An antibody against this site on a predicted DNA-binding protein of the bacterial MmcQ/YjbR family has to cover aromatic and methionine side chains while accommodating the charged groups and loop backbone around them. Every effect described here comes from computational assessment of a predicted structure, so neither structures nor outcomes are measured.

Target sequence: MDYKALEGLLLGKKGAVLEYPFGPDAAVFKVAGKMFALVAWQEEPLRITLKSDPGEADELRRIFSAIQPGYYMNKNHWNTVTLDGSVPQELLLTMIEASYRLVVKGLRKAEREALG

Starting Fv, numbered sequentially along each chain: VH: EVQLLESGGGLVQPGGSLRLSCAASGFTVSSYTMSWVRQAPGKGLEWVSSISGGRGYTYYADSVKGRFTISRDNSKNTLYLQMNSLRAEDTAVYYCAREPPLRSKSPEDGAVWGQGTTVTVSS VL: QAVLTQPASLSASPGASASLTCTLRSGFEVGDFHIYWYQQKPGSPPQYLLRYMSDSDKQQGSGVPSRFSGSKDASANAGILLISGLQSEDEADYYCMIATIPARVFGGGTKLTVL

Folding the sequences together gives this model.
């Protein structure tokens, strides 16, 4: 998957916006102002950092070498996925949706309701 | 014994170019994330650029992207910053820094900074 | 909008404690990031003090006294550098920093004065 496709997929999440708060090489995807994905978009292969449930994060890392603890991020809640073809695309889509849902679940009630 | 030594600073006109060097000793440059961080007179620290250990991916602050190029020469154990199209706001002390690896908690693997080299961009 | 915000100055007495804050911009949670702390004295390069993610994931810099410690205040969304038993040589500028895979961001720095 190239970056354009990944960007489109991430921005397709309801209320998703793209920002560069850390500079132009770190694409940060937010919902209601909170980050749910970070992409080092100039890398080959691409790497995406996604929020995950701690138990699920540990399980995925045991199965896939391309899934590692979120480097620079809290390892209990974040994984970094290398998009080298070894992680099935269906799993990647599931991980993206899970990250988005975890962030939305943590929003204030009014913010969550505003999304619908 | 771990040391970083910057050089190559000086006075240059706007639109000019300079190349900074950072000679490393006591460790292998290509094994660590290395950064350039600058500090304008009387101002705070500003990250400029990084090069990752291993594969050597390069990253830039918005203020310098397209004008500055970070690189390294592993045979000389040296980090470089090529600065083109210099502007007055690039005037600063430029520090070379080694980032502490997260996989080590040893105090000896902490961050290391050089003494800095001064770049002045003035007509 | 700045990613990291530090108060410009702080004063404290010798022997007291100083609590230096590093507040993350709304939309980022301090619990998600390693907070790096650096000390800079006039005319000198920065020196690494410590890194703090949690009590079980932290690193003290070489030669940095144990009276320097890191913590986080989740309700304020802030990293904290605590300096206990303040000494005159602790008078310096203090910077926080966070990193992501491709980027680093510094706070604006706090000038600590020891009166």
């Amino acid at each position: 998957m190239d970056y354009k496709a990944l960007e489109g997929l991430l921005l397709g999440k309801k209320g998703a916006v793209l920002e560069y708060p850390f500079g132009p090489d770190a694409a940060v995807f937010k919902v209601a102002g909170k980050m749910f994905a970070l992409v080092a978009w100039q890398e080959e292969p691409l790497r995406i950092t996604l929020k995950s449930d701690p138990g699920e994060a540990d399980e995925l890392r045991r199965i896939f070498s391309a899934i590692q603890p979120g480097y620079y991020m809290n390892k209990n809640h974040w994984n970094t996925v290398t998009l080298d073809g070894s992680v099935p695309q269906e799993l990647l889509l599931t991980m993206i949706e899970a990250s988005y849902r975890l962030v939305v679940k943590g929003l204030r009630k009014a913010e969550r309701e505003a999304l619908g | 014994e771990v040391q970083l030594l910057e050089s190559g600073g000086g006075l240059v006109q706007p639109g000019g170019s300079l190349r900074l060097s950072c000679a490393a000793s006591g460790f292998t440059v290509s094994s660590y994330t290395m950064s350039w961080v600058r500090q304008a007179p009387g101002k705070g620290l500003e990250w400029v650029s990084s090069i990752s250990g291993g594969r050597g991916y390069t990253y830039y602050a918005d203020s310098v992207k397209g004008r500055f190029t970070i690189s390294r020469d592993n045979s000389k154990n040296t980090l470089y910053l090529q600065m083109n199209s210099l502007r007055a706001e690039d005037t600063a002390v430029y520090y070379c820094a080694r980032e502490p690896p997260l996989r080590s908690k040893s105090p000896e693997d902490g961050a290391v900074w050089g003494q800095g080299t001064t770049v002045t961009v003035s007509s | 909008q700045a990613v990291l915000t530090q108060p410009a100055s702080l004063s404290a007495s010798p022997g007291a404690s100083a609590s230096l804050t590093c507040t993350l911009r709304s939309g980022f949670e301090v619990g998600d990031f390693h907070i790096y702390w650096y000390q800079q004295k006039p005319g000198s390069p920065p020196q690494y003090l410590l890194r703090y993610m949690s009590d079980s994931d932290k690193q003290q810099g070489s030669g940095v006294p144990s009276r320097f410690s890191g913590s986080k205040d989740a309700s304020a969304n802030a990293g904290i550098l605590l300096i206990s038993g303040l000494q005159s040589e602790d008078e310096a500028d203090y910077y926080c920093m966070i990193a992501t895979i491709p980027a680093r961001v510094f706070g604006g720095g706090t000038k600590l004065t020891v009166l």

Light-chain A99Q+T100W+P102K ranks far worse than the start. The original CDR-L3 residues fit against the target, A99 at Y72, T100 at F22 and L38, and P102 at D25, A26 and A40. The variant cannot be placed reliably, so crowding by three larger side chains is only a plausible cause.

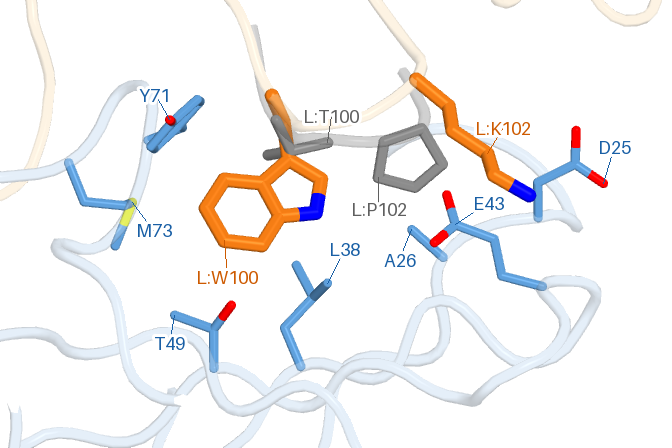
Light-chain T100W+P102K near target D25, A26 and L38, with old side chains gray, new ones orange and target residues blue. Each close-up shows one of several predicted models, with close polar atoms joined by dashes; the text goes by what most predictions agree on, which may be fewer bonds.

Light-chain D32W is predicted to weaken binding greatly. In CDR-L1, D32 lies against target M73 and W78 and hydrogen-bonds to W78 and the N74 backbone. The variant's pose is uncertain, but an indole lacks the carboxylate's hydrogen-bond acceptors and may be too large here.

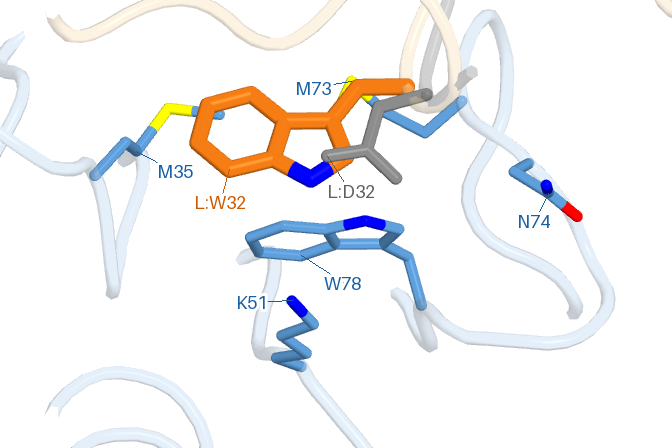
Light-chain D32W, laid onto the earlier pose, beside target M73, N74 and W78.

Heavy-chain P101D with light-chain H34I+M53I is computed to be highly favorable and becomes the working design. Heavy-chain D101 grazes target Y71, where proline had no steady contact, and neighboring L102 gains a backbone hydrogen bond to Y71, perhaps because CDR-H3 is freer to adjust. Light-chain I34 keeps histidine's contact with target Y72, while I53 retains target N74 but loses M73.

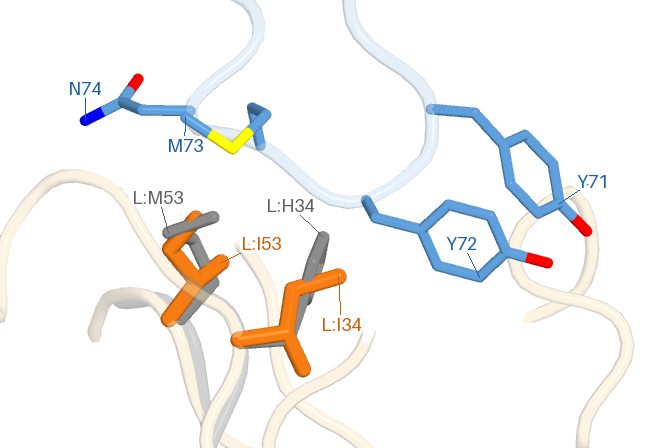
Light-chain H34I+M53I beside target Y71, Y72, M73 and N74.

Light-chain I53M is predicted to strengthen binding and is carried forward. The restored CDR-L2 methionine reaches target M73 as well as N74, probably helped by its longer, flexible side chain. The preceding gain therefore seems to come from one or both of the other two swaps.

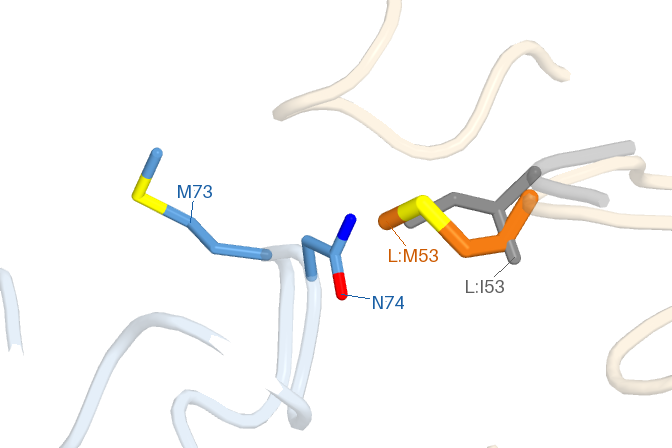
Light-chain I53M beside target M73 and N74.

Heavy-chain R55Q+R103F with light-chain F28Y is predicted to destabilize the complex markedly. On the heavy chain, Q55 loses a faint contact with target P45, F103 settles against target Y71 and K75, and E99 loses its hydrogen bond to target Y72. Light-chain Y28 trades packing on target M35 for a hydrogen bond to E19. The new contacts apparently fail to repay the losses.

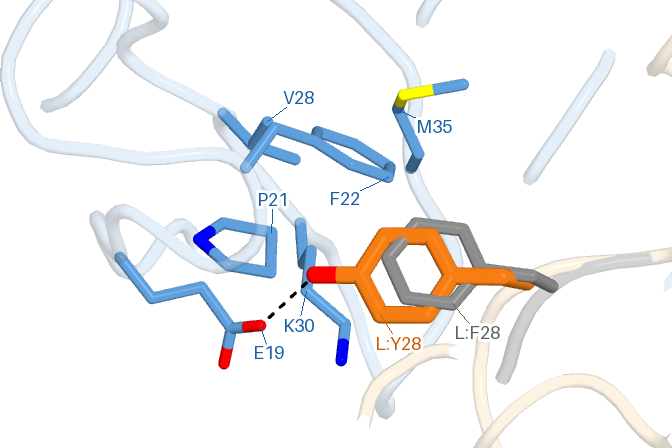
Light-chain F28Y among target E19, P21, F22, K30 and M35.

Light-chain I34L+T100V+P102A ranks better and becomes the working design. L34 makes a backbone-to-backbone hydrogen bond with target Y72, where isoleucine only packed. V100 meets target F22 and L38 as threonine did, and a methyl in place of a hydroxyl may suit these nonpolar partners. A102 keeps target D25 and A26 but gives up A40. The three contributions cannot be separated.

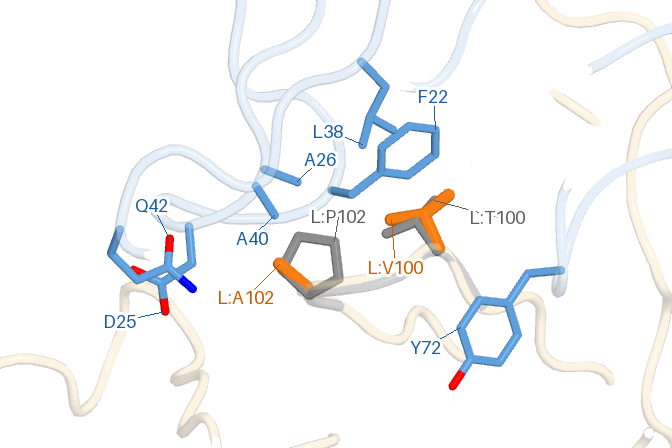
Light-chain T100V+P102A near target F22, D25, A26, L38 and A40.

Heavy-chain K105N with light-chain M53Q+A102P is predicted to impair binding. Heavy-chain position 105 has no steady contact in either form. Light-chain P102 regains target A40, but Q53 loses target M73, as isoleucine did, which again suggests that this contact matters. Heavy-chain K65 also stops packing against target D25.

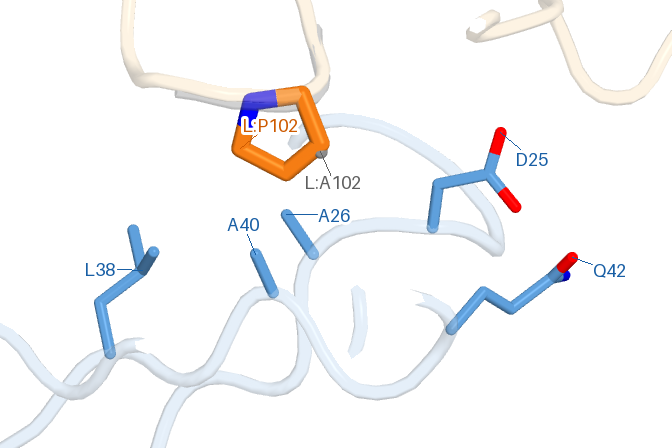
Light-chain A102P beside target D25, A26 and A40.

Heavy-chain Y59Q+P100L with light-chain V100M is computed to be unfavorable. Heavy-chain Y59 hydrogen-bonds to target E43, whereas the shorter glutamine only brushes E43 and D25, and heavy-chain L100 loses a marginal contact with target Y71. Light-chain M100 still meets target F22 and L38. The missing hydrogen bond is one possible cause.

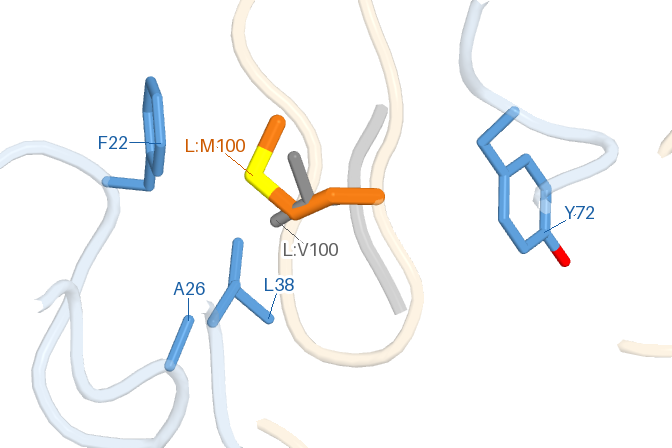
Light-chain V100M near target F22 and L38.

Heavy-chain R55P+E99V with light-chain R104F ranks worse. Both arginines donate hydrogen bonds, heavy-chain R55 to the target E44 backbone and light-chain R104 to target Y72, and neither replacement side chain can. Light-chain F104 only skims that tyrosine, and heavy-chain V99 loses glutamate's slight contact with it.

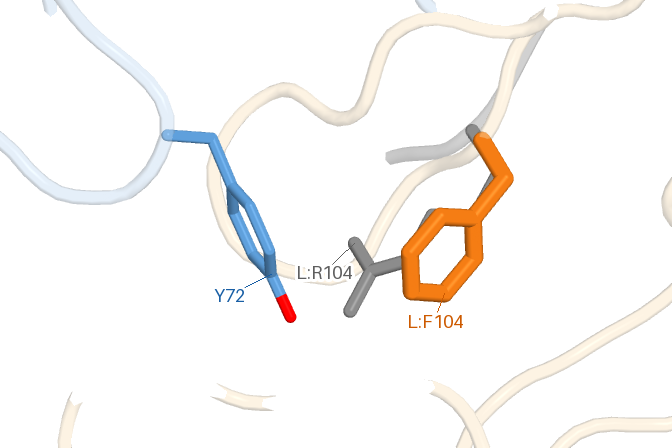
Light-chain R104F beside target Y72.

Heavy-chain R103K with light-chain L34I+V100T is predicted to weaken binding. Light-chain I34 packs against target Y72 without the backbone hydrogen bond, and T100 returns a hydroxyl to the vicinity of target F22 and L38. Heavy-chain K103 loses a glancing contact with target Y71, and heavy-chain Y57 its bond to the target E44 backbone. The result fits a preference for leucine, valine or both.

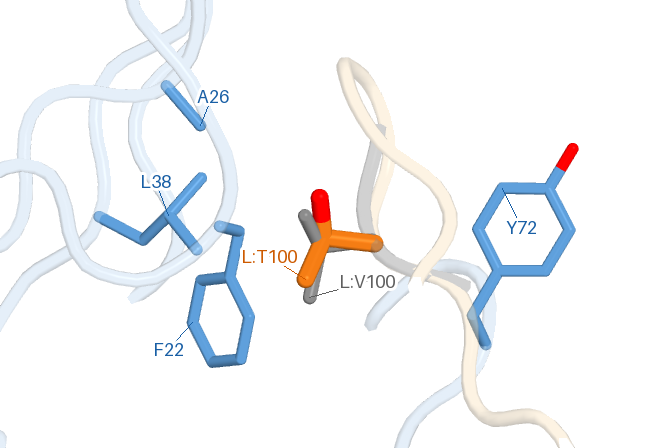
Light-chain V100T near target F22, L38 and Y72.

Heavy-chain T58I with light-chain V100T+A103R is computed to be strongly unfavorable. Beforehand, heavy-chain T58 just reaches target D25, and both light-chain residues rest on target F22. No dependable pose emerges for the variant, though a long, charged arginine plausibly fits poorly in alanine's place.

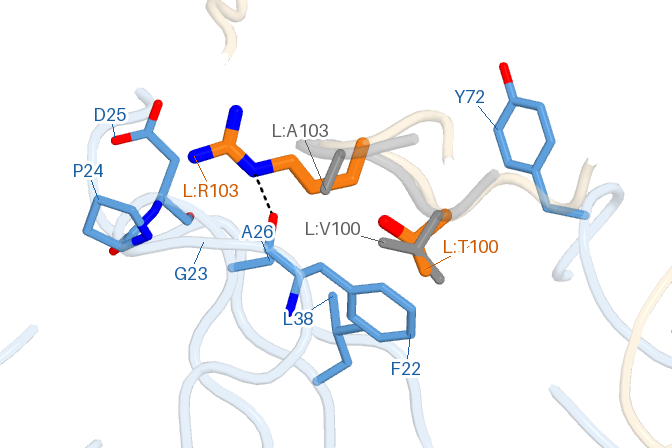
Light-chain V100T+A103R near target F22, G23, P24 and L38.

Light-chain F33S is predicted to impair binding severely. The CDR-L1 phenylalanine spans target F22 and M73, which lie on separate loops, whereas serine reaches neither and merely grazes Y72. Since this swap stands alone, the lost nonpolar packing is the likely cause.

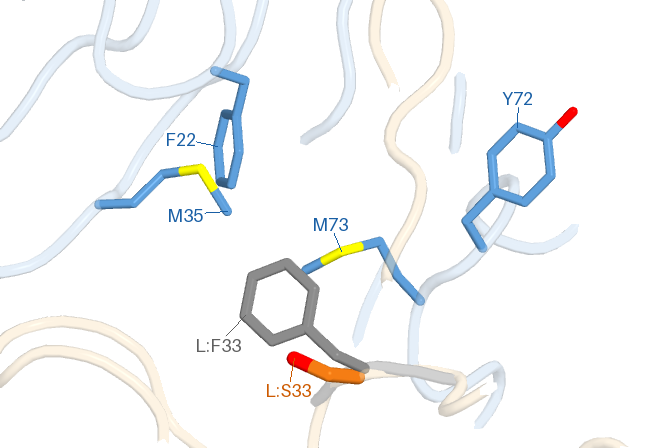
Light-chain F33S among target F22, M35, Y72 and M73.

Heavy-chain S30I with light-chain E29D+V100T ranks worse. Heavy-chain position 30 has no steady contact either way, and light-chain D29 loses a faint one with target K34. Light-chain T100 keeps valine's partners, while heavy-chain Y57 again loses its bond to target E44. Threonine's polarity may contribute, but it is never tested alone.

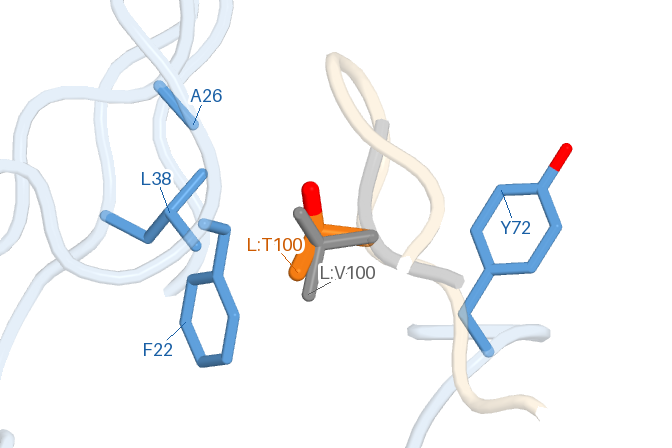
Light-chain V100T with target F22, A26 and L38.

Heavy-chain R55I+L102G with light-chain F28S is predicted to destabilize the complex. Heavy-chain I55 drops the bond to the target E44 backbone, and G102 gives up leucine's contacts with target Y71 and Y72, backbone hydrogen bond included. Light-chain F28 covers target P21, F22, K30 and M35, whereas serine only brushes F22. Any of these losses could account for the result.

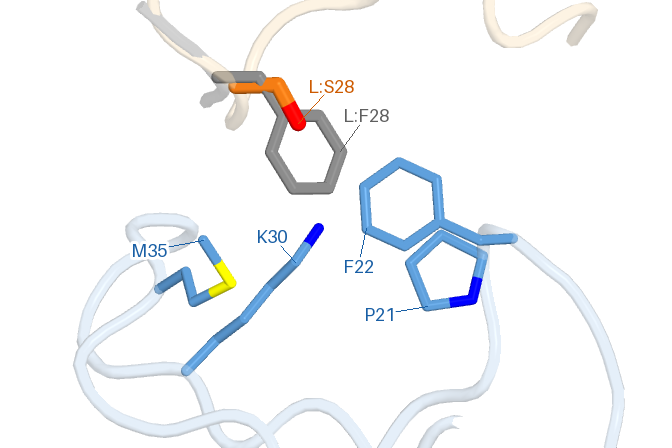
Light-chain F28S beside target P21, F22, K30 and M35.

The best design overall carries heavy-chain P101D and light-chain H34L+T100V+P102A. It ranks far better than the start, and its interface is predicted with confidence.

Final sequence: VH: EVQLLESGGGLVQPGGSLRLSCAASGFTVSSYTMSWVRQAPGKGLEWVSSISGGRGYTYYADSVKGRFTISRDNSKNTLYLQMNSLRAEDTAVYYCAREPDLRSKSPEDGAVWGQGTTVTVSS VL: QAVLTQPASLSASPGASASLTCTLRSGFEVGDFLIYWYQQKPGSPPQYLLRYMSDSDKQQGSGVPSRFSGSKDASANAGILLISGLQSEDEADYYCMIAVIAARVFGGGTKLTVL

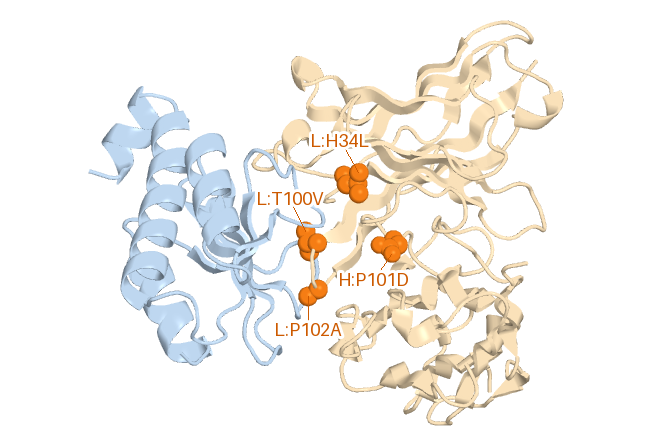
The final complex, with the target pale blue, the binder pale orange and side chains that differ from the start as orange spheres.

The predictions favor a nonpolar light-chain surface over target F22 and M73, edged with hydrogen bonds. Single swaps give the clearest support to three light-chain residues: aromatic F33 across target F22 and M73, flexible M53 reaching target M73, and small, polar D32 at target W78.

Grouped swaps more tentatively favor light-chain F28 over target P21 and F22, compact light-chain V100, A102 and A103, and light-chain L34 and R104 bonding to target Y72. On the heavy chain, they favor D101 next to an L102 that engages target Y71 and Y72, with R55 and Y59 as donors to target E44 and E43. The changes to avoid are added bulk at light-chain position 32 or the small CDR-L3 positions, shrinking the CDR-L1 phenylalanines, and removing those hydrogen-bond donors.